# Reshaping a nanobody's contacts with Hfq, one trial at a time

The target is the RNA-binding protein Hfq from Thermotogota; the sequence used here may be one domain of it.

Target sequence: MAEKFNLQDRFLNILRINKIEVKVYLEGGFQTSGIVRSFDDYTILLEKSGEQSLVYKHAVKMMVPSKYIKLFQDTPTGTNE

The binder is a nanobody, a single antibody domain that reaches its target mainly through three loops, CDR1, CDR2 and CDR3.

Starting binder sequence: QVQLVESGGGLVQPGGSLRLSCVDSRSFSDDYIENWYRQAPGKERELVAALLFSGKTGYADSVKGRFTISRDNAKNTVYLQMRDLKPEDTAVYYCNLDNLRNPDDSPWGQGTQVTVSS

The two are predicted to dock like this:
């Protein structure tokens, strides 16, 4: 399945491309939210109301998009026999 | 209308090499992941290789180390270089653009046959 190659990058790219606000739950019970503007292997840049936050991925426990997102395309099913 | 055209398939002996090409009449963007899938007789279509806009790649375990995905932006072409081909690589190979902006609009090519037999 496509998700097995890099689900995290896929998820973050969909949020970034579609400008979907995401709630981010951090270690220690903190939370923040915003639009994903950019990310690399270690960090995520969020922006909300003109404020920027550089979030370190290792501190993230969970991310919840503000609306449903379709993560995967449908692939043709069945066998070619 | 997006059209993907695969080429480069054929009959090859075990241990041989082929390079598949996929041409898109429009330029690629960061909205897509470029994929190669394959489907063998009696099996479900499976992801073989993926190329993200960032340049990161992913491969199915069965082809890792033997297959390489790449792209030439000037030619709007994605390649699958296949080396050390095995009979189990026999399949129809499809190129696919996985549309991250709208997954329901993720175009597929019509496929190119690769046959590996002695």
């Amino acid at each position: 399945m496509a998700e097995k190659f890099n689900l995290q990058d896929r998820f973050l790219n969909i949020l970034r491309i579609n400008k979907i606000e995401v709630k981010v739950y951090l270690e220690g019970g903190f939370q923040t939210s915003g639009i994903v503007r950019s990310f690399d292997d270690y960090t995520i840049l969020l922006e909300k109301s003109g404020e920027q936050s550089l979030v370190y991925k290792h501190a993230v426990k969970m991310m919840v998009p503000s609306k449903y997102i379709k993560l995967f395309q449908d692939t043709p099913t069945g066998t070619n026999e | 209308q997006v059209q993907l055209v695969e080429s480069g398939g054929g009959l090859v002996q075990p241990g041989g090499s082929l390079r598949l090409s996929c041409v898109d009449s429009r330029s690629f963007s960061d909205d897509y992941i470029e994929n190669w899938y394959r489907q063998a007789p009696g099996k479900e279509r499976e992801l073989v290789a993926a190329l993200l806009f960032s340049g990161k790649t992913g491969y199915a375990d069965s082809v890792k180390g033997r297959f390489t995905i790449s792209r030439d932006n000037a030619k709007n072409t994605v390649y699958l270089q296949m080396r050390d081909l095995k009979p189990e690589d026999t399949a129809v190979y499809y190129c696919n653009l996985d549309n991250l902006r709208n997954p329901d609009d993720s175009p597929w090519g019509q496929g190119t046959q690769v046959t590996v037999s002695s």

Residues are numbered sequentially along each chain. All structures, and all changes in binding, are computed predictions; nothing here has been measured.

The modelled site on Hfq combines a helical stretch, from K4 to N18, with loop residues around D41 and from K70 to N80. It offers greasy surface at F5, I14 and I17, positive charge at R10, R16 and K70, and negative charge at D9, D41 and D74. In the starting binder, D30 in CDR1 forms a salt bridge with target R16, and K56 in CDR2 pairs with target D9 and D41. In CDR3, L100 packs against target I14 and I17, D98 pairs with target R10, and N96 hydrogen-bonds to target Q73. Binder framework residues L47 and W108 add packing, against target F5 and target T75 and P76 respectively.

Each trial mutates the working design, meaning the best binder so far. A mutation is carried forward only if it is predicted to improve binding.

## 1. Y59N and D98M

This trial makes two mutations, Y59N in CDR2 and D98M in CDR3. The predicted verdict on the double variant is an improved binder, so both mutations enter the working design.

Y59 makes only slight contact with target F5, whereas N59 hydrogen-bonds to target K4, backbone to backbone. D98 holds a salt bridge with target R10 and touches target Q73. M98 gives up that charge pair and lies against target K70, L71, F72 and Q73. A plausible reason for the gain is that methionine's long, nonpolar side chain suits this stretch better than a short acid does, but the two mutations arrive together and neither can be credited alone.

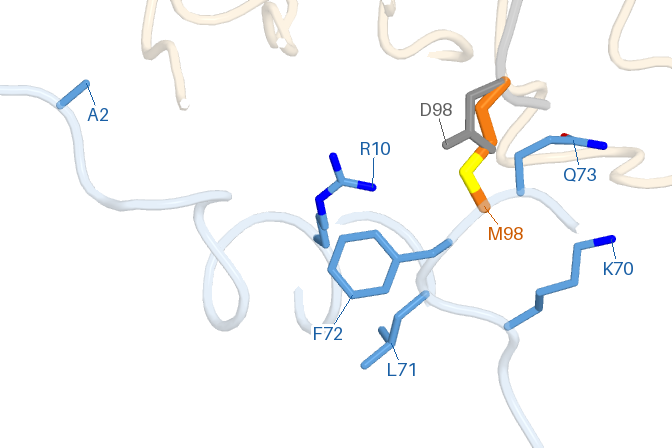
D98M in close-up, with the old side chain gray, the new one orange and target residues A2, R10, K70, L71, F72 and Q73 blue. Dashes in these pictures mark polar contacts in a single prediction; a bond that most other predictions lack is treated as absent in the text.

## 2. L100M

Applied to the working design, L100M is predicted to disfavor binding, and it is dropped.

L100 sits in CDR3, where its side chain packs against target I14 and I17 while its backbone hydrogen-bonds to target N18. M100 keeps all of this and adds contact with target N13. The contact list therefore does not explain the loss. Methionine is longer and more flexible than leucine, so it may simply fit less well beside the two isoleucines.

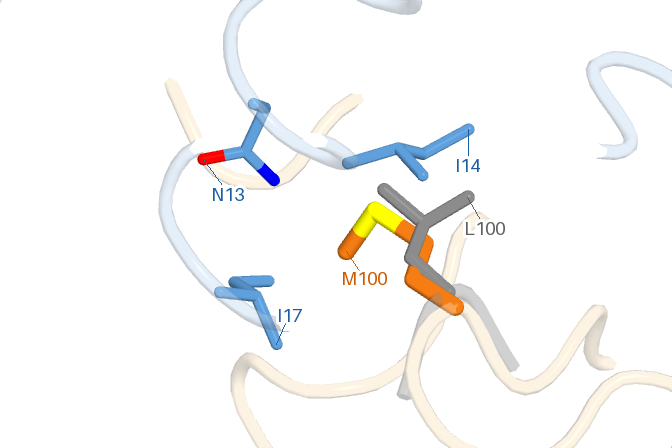
L100M in close-up, with target residues N13, I14 and I17.

## 3. T57V

The effect of T57V on binding, judged against the working design, is a predicted reduction. The threonine stays.

T57, in CDR2, lies at the edge of the interface and only grazes target N6. V57 gains a hydrogen bond to N6, but through its backbone, which any residue could offer. The side chain itself trades a hydroxyl for a methyl group. Nothing in the contacts accounts for the poorer result; losing a polar group next to a polar asparagine is one possible cause.

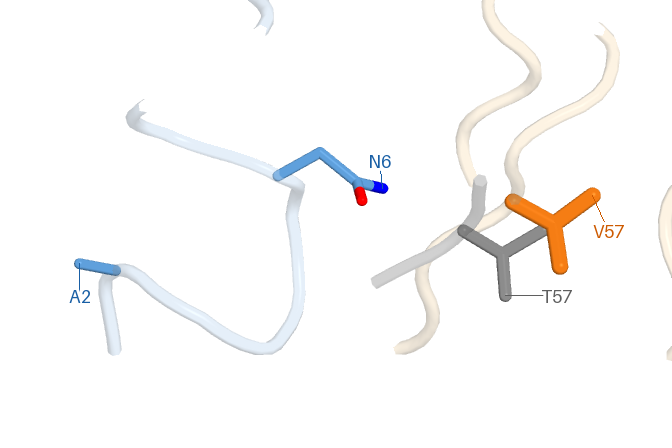
T57V in close-up, with target residues A2 and N6.

## 4. M98E

M98E puts an acid back at position 98 in CDR3. The verdict on this variant is a much impaired binder, again as a prediction, and M98 is kept.

E98 recovers a salt bridge with target R10 and hydrogen-bonds to the backbone of target Q73. In exchange, the packing against target K70, L71 and F72 disappears, and nearby binder residues I33, R45 and L47 each lose a contact. The likely lesson is that a charge pair with R10 does not make up for the lost nonpolar contact. Because this mutation is made alone, it gives direct support for methionine over an acid here.

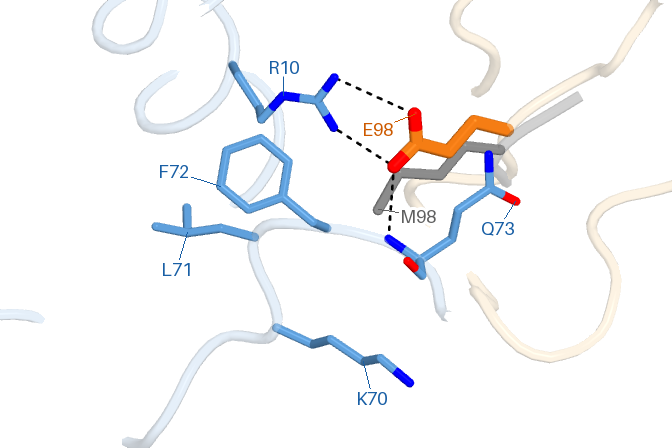
M98E in close-up, with target residues R10, K70, L71, F72 and Q73.

## 5. N96Y

Applied to the working design, N96Y strongly disfavors binding in the prediction, and it is rejected.

N96 is a CDR3 residue resting against target Q73. For Y96 the model settles on no trustworthy placement, so its new contacts cannot be read. Tyrosine is much larger than asparagine, and a spot that holds a small polar side chain may have no room for the ring.

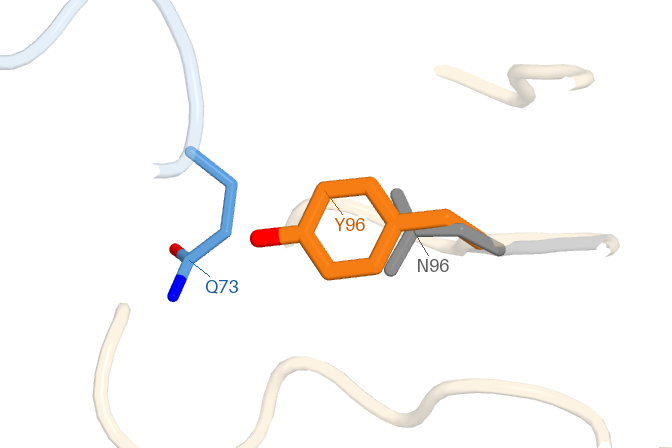
N96Y in close-up, with target residue Q73.

## 6. M98P

The effect of M98P on binding, judged against the working design, is a large predicted reduction. M98 remains.

The methionine spans target K70, L71, F72 and Q73 from its place in CDR3. The modelled position of P98 is too uncertain to interpret. Proline is compact and rigid, so it probably cannot replace the reach of methionine's flexible chain.

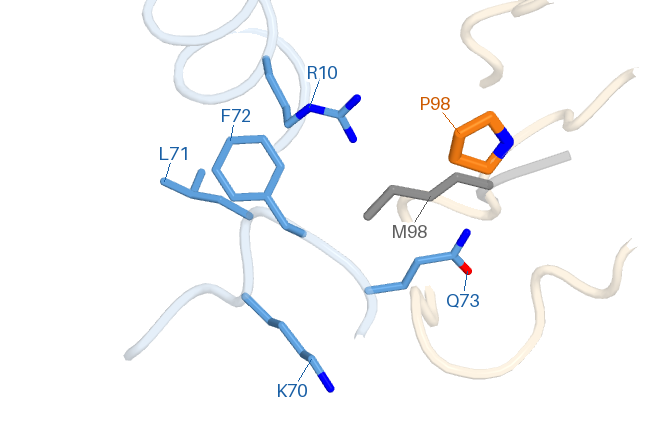
M98P in close-up, with target residues R10, K70, L71, F72 and Q73.

## 7. L52Y

L52Y changes a CDR2 residue that packs against target N6. The predicted verdict is a much impaired binder, and the leucine is retained.

On paper Y52 does more: it still touches N6, and it adds contact and a hydrogen bond with target R10 and another hydrogen bond to the backbone of target F5. Its neighbor in the binder, A50, loses its packing against F5. The added bonds make the result surprising, and the contacts do not fully explain it. The bulk of tyrosine may disturb its surroundings by more than its new bonds repay.

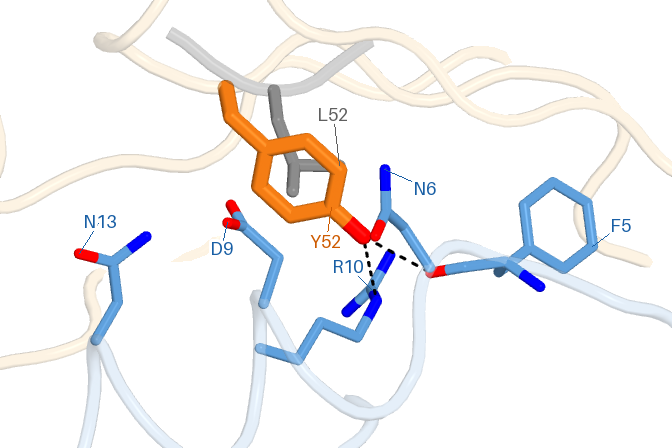
L52Y in close-up, with target residues F5, N6, D9, R10 and N13.

## 8. R101N and P103L

R101N and P103L both fall in CDR3. Applied together to the working design, they strongly disfavor binding, according to the prediction, and neither is kept.

R101 packs against target I17 and its side chain hydrogen-bonds to that residue's backbone. N101 retains only faint contact with I17 and N18. At the other position, P103 scarcely meets target K70 and Q73, while L103 packs against K70, and binder M98 loses its own contact with K70. Asparagine's shorter side chain probably costs the hold on I17, but the trial does not separate the two mutations.

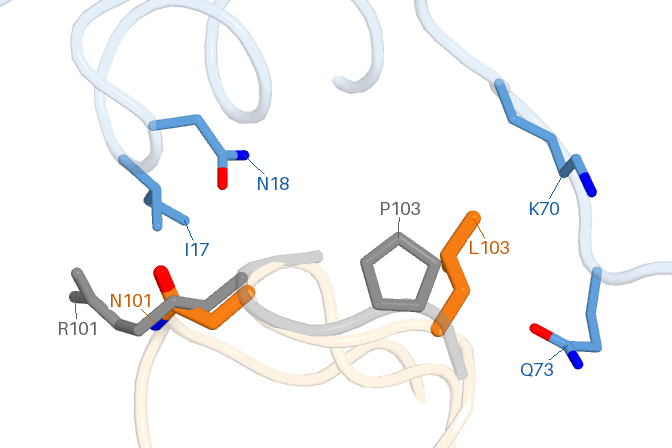
R101N and P103L in close-up, with target residues I17, N18, K70 and Q73.

## 9. S54H

The effect of S54H on binding, judged against the working design, is a large predicted reduction, so S54 stays.

S54 is a small CDR2 residue with only marginal contact to target D9. A histidine might be hoped to interact with that acid, yet the model gives H54 no reliable position. The larger ring may not be accommodated where serine fits, though no contacts are available to test the idea.

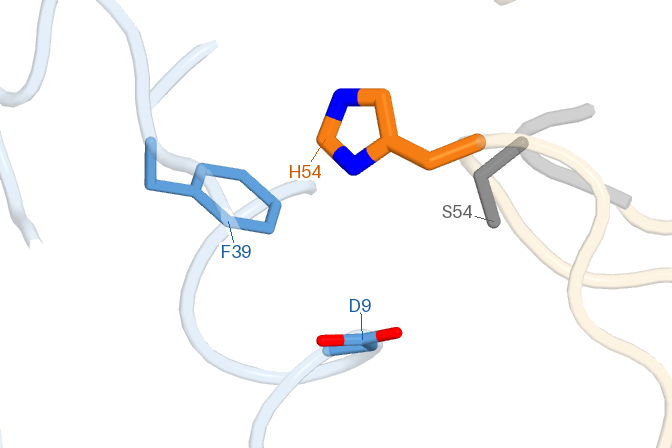
S54H in close-up, with target residues D9 and F39.

## 10. S54T and S106T

This trial pairs S54T in CDR2 with S106T in CDR3. The verdict, by prediction, is an impaired binder, and the working design is unchanged.

T54 remains as marginal to target D9 as S54 was. S106 hydrogen-bonds to target Q73, and T106 keeps that bond while adding packing against the same residue. Elsewhere, binder F53 gains contacts with target N13 and F39, but W108 loses its packing against Q73. Most of the listed changes are gains, so the contacts do not explain the decline, and neither mutation can be singled out.

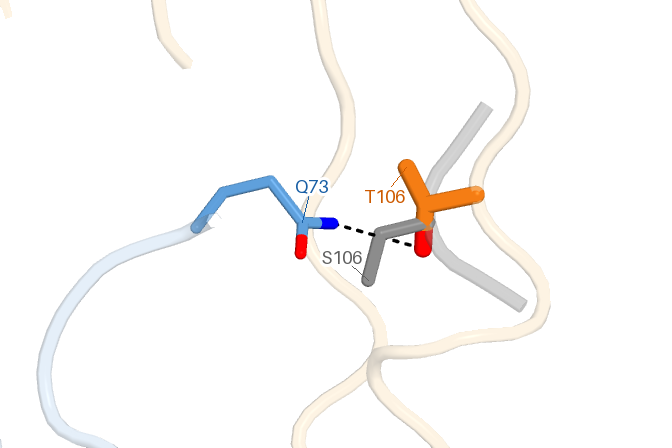
S106T in close-up, with target residue Q73.

## 11. L52Y and L100N

Here L52Y returns, joined by L100N in CDR3. Applied to the working design, the pair is predicted to disfavor binding strongly, and both are discarded.

L52 packs against target N6, and L100 against target I14 and I17. Neither replacement has a dependable modelled position. Asparagine is polar and would be expected to suit the isoleucines poorly, but L52Y alone already gives a large predicted loss, so the share due to L100N remains unknown.

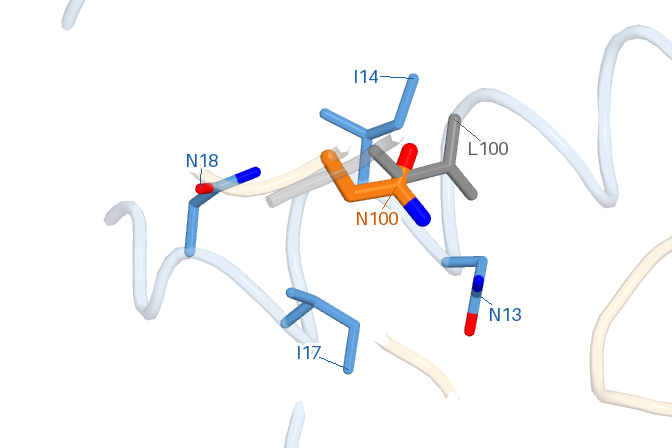
L100N in close-up, with target residues N13, I14, I17 and N18.

## 12. L100A

The effect of L100A on binding, judged against the working design, is a large predicted reduction. L100 is kept.

This mutation trims the CDR3 leucine that packs against target I14 and I17 down to a single methyl group. The placement of A100 is not clear enough to list its contacts. Alanine is nonpolar too, so the probable problem is size: it is too small to cover the two isoleucines.

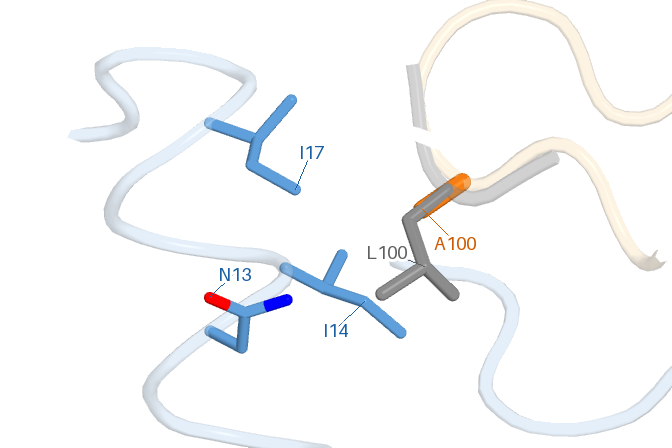
L100A in close-up, with target residues N13, I14 and I17.

## 13. L100P

L100P tests a rigid residue at the same CDR3 position. The predicted verdict is a much impaired binder, and the mutation is not adopted.

P100 still packs against target I17 and keeps the backbone hydrogen bond to target N18, but it loses I14. Changes also appear further away: binder D30 loses its salt bridge with target R16, and R101 loses its hydrogen bond to the backbone of I17. New contacts from binder D31, L52 and F53 do not compensate. Proline restricts the backbone, which may be why the effects spread beyond one side chain.

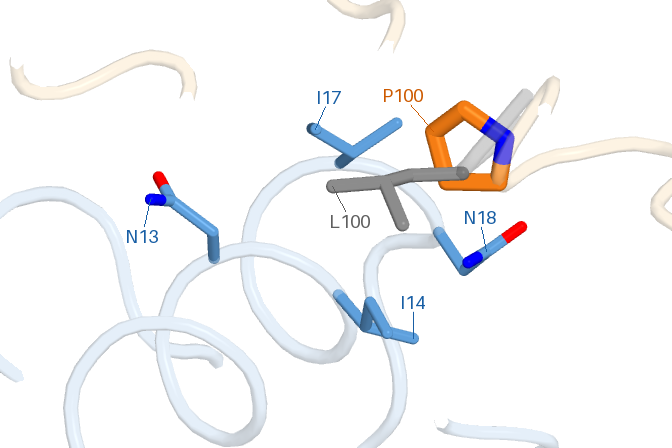
L100P in close-up, with target residues N13, I14, I17 and N18.

## 14. D30W and S106K

This trial combines D30W in CDR1 with S106K in CDR3. Applied to the working design, the pair strongly disfavors binding in the prediction, and D30 and S106 both stay.

D30 forms a salt bridge with target R16, and S106 hydrogen-bonds to target Q73. Neither W30 nor K106 can be placed with confidence. Tryptophan has no negative charge to pair with R16, which is a likely part of the loss, but the contribution of each mutation is not resolved.

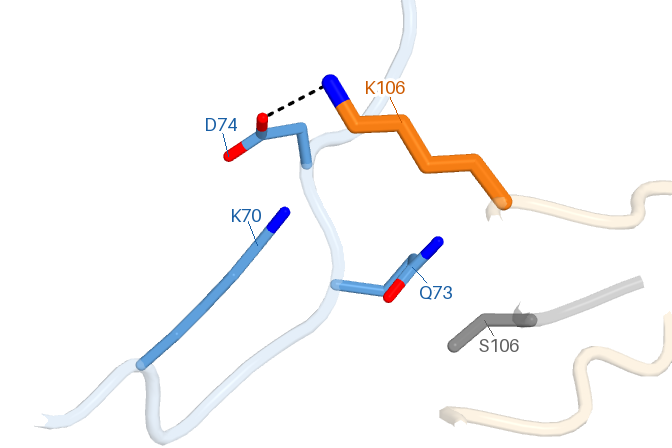
S106K in close-up, with target residues K70, Q73 and D74.

## 15. R101L

The effect of R101L on binding, judged against the working design, is a large predicted reduction, and the arginine remains.

This CDR3 position is now tested alone. L101 still packs against target I17, but it cannot make the side-chain hydrogen bond that R101 forms with the I17 backbone. Binder S106 gains packing against target Q73, without rescuing the design. It seems that greasy contact alone is not enough here, and that arginine's polar group matters.

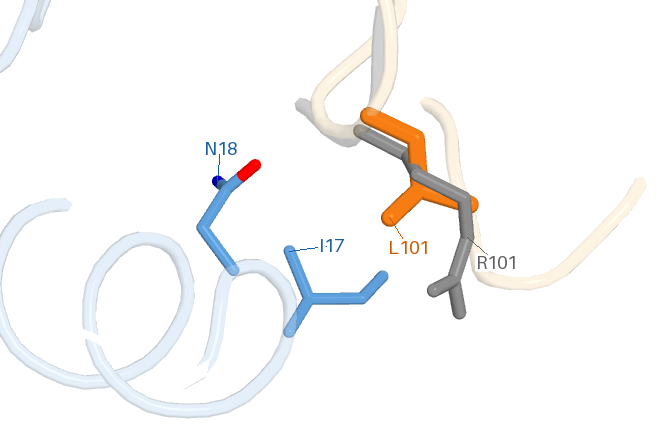
R101L in close-up, with target residues I17 and N18.

## 16. K56T

K56T replaces a charged CDR2 residue. The verdict on this variant is an impaired binder, as predicted by the model, and K56 is retained.

K56 forms salt bridges with target D9 and D41. T56 packs against target N6 instead, and binder Q39 gains a backbone hydrogen bond to target N80. The straightforward inference is that an uncharged threonine leaves two target acids without their positive partner.

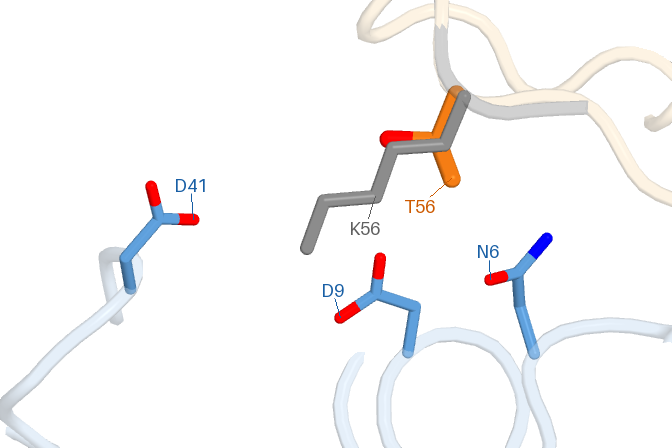
K56T in close-up, with target residues N6, D9 and D41.

## 17. D31S

Applied to the working design, D31S is predicted to be binding-neutral. With no gain to carry forward, D31 stays.

D31 lies in CDR1 and has only passing contact with target I17, and S31 is no closer. Binder D30 gains a backbone hydrogen bond to target N13, with no visible benefit. Both side chains are small and polar beside a greasy residue, which may be why exchanging them matters so little.

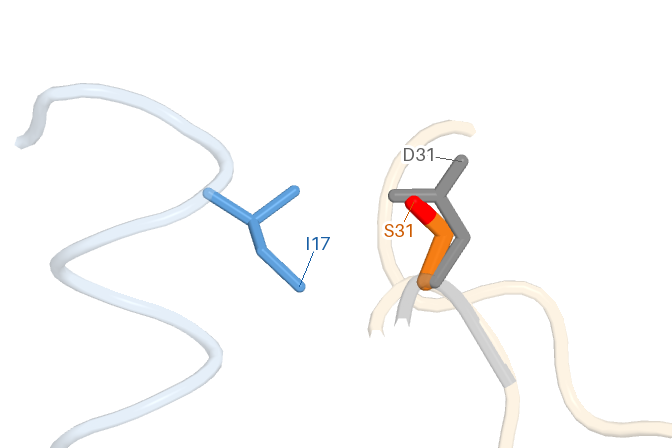
D31S in close-up, with target residue I17.

## 18. N96R

The effect of N96R on binding, judged against the working design, is a large predicted reduction, and N96 is kept.

The asparagine rests against target Q73 from CDR3. As with tyrosine earlier, the model finds no convincing position for the replacement. Arginine and tyrosine differ in charge and shape but are both far bulkier than asparagine, so size is the simplest shared explanation.

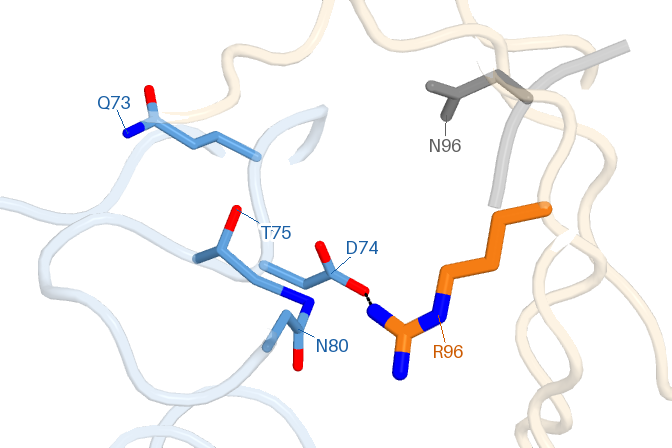
N96R in close-up, with target residues Q73, D74, T75 and N80.

## 19. D31I

D31I returns to the CDR1 position facing target I17. The predicted verdict is an improved binder, and the mutation joins the working design.

Where D31 only brushes I17, I31 packs against it. Some contacts are lost elsewhere: binder M98 no longer touches target K70 and L71, and R101 loses its hydrogen bond to the I17 backbone. The gain probably comes from matching a nonpolar side chain to a nonpolar target residue. The serine variant fits this reading, since removing the charge without adding greasy surface changed little.

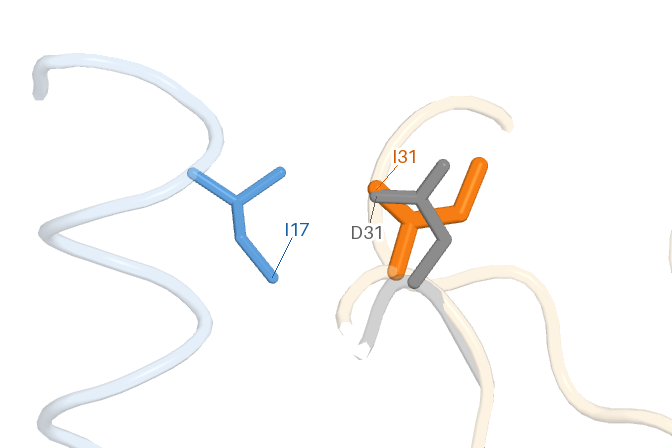
D31I in close-up, with target residue I17.

## The final design

The best design overall carries Y59N, D98M and D31I. It is predicted to bind far better than the starting binder, though its modelled interface is only moderately confident and whether it binds in reality is unknown.

Final binder sequence: QVQLVESGGGLVQPGGSLRLSCVDSRSFSDIYIENWYRQAPGKERELVAALLFSGKTGNADSVKGRFTISRDNAKNTVYLQMRDLKPEDTAVYYCNLMNLRNPDDSPWGQGTQVTVSS

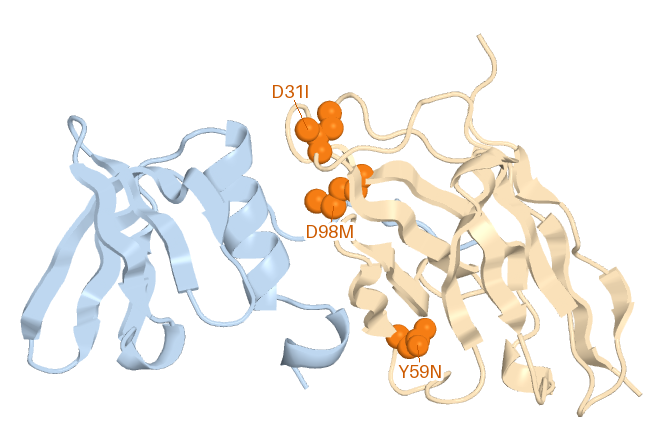
The whole final complex, with the target pale blue, the binder pale orange and the side chains that differ from the start shown as orange spheres.

## What this target wants from a binder

The predictions favor a nonpolar core aimed at the Hfq helix, with charges placed around it. At position 100, leucine does best beside target I14 and I17: methionine is worse, and alanine and proline are much worse. At position 31, isoleucine adds to the same greasy patch, where aspartate and serine do not.

Position 98 favors methionine, which in the final model packs against target F72 and Q73. Glutamate and proline both fare much worse there, even though glutamate pairs with target R10. Position 52 favors leucine over tyrosine.

For charge, K56 suits target D9 and D41. D30 appears to suit R16, though it was only replaced alongside S106K. Position 101 favors arginine over leucine, but its hydrogen bond to I17 is absent from the final model, so the reason remains open.

Small side chains are favored at positions 96 and 54, where bulky replacements are predicted to cost a great deal. T57 is also best left alone, for reasons the contacts do not show. The separate effects of Y59N, P103L and changes at S106 remain unsettled, because each was tried only in company.

The broader advice is to avoid bulk in tight spots, proline at positions 98 and 100, and any trade of well-matched nonpolar packing for an extra polar bond. Several variants gained contacts and were still predicted to bind worse, so a longer contact list is not by itself a better interface.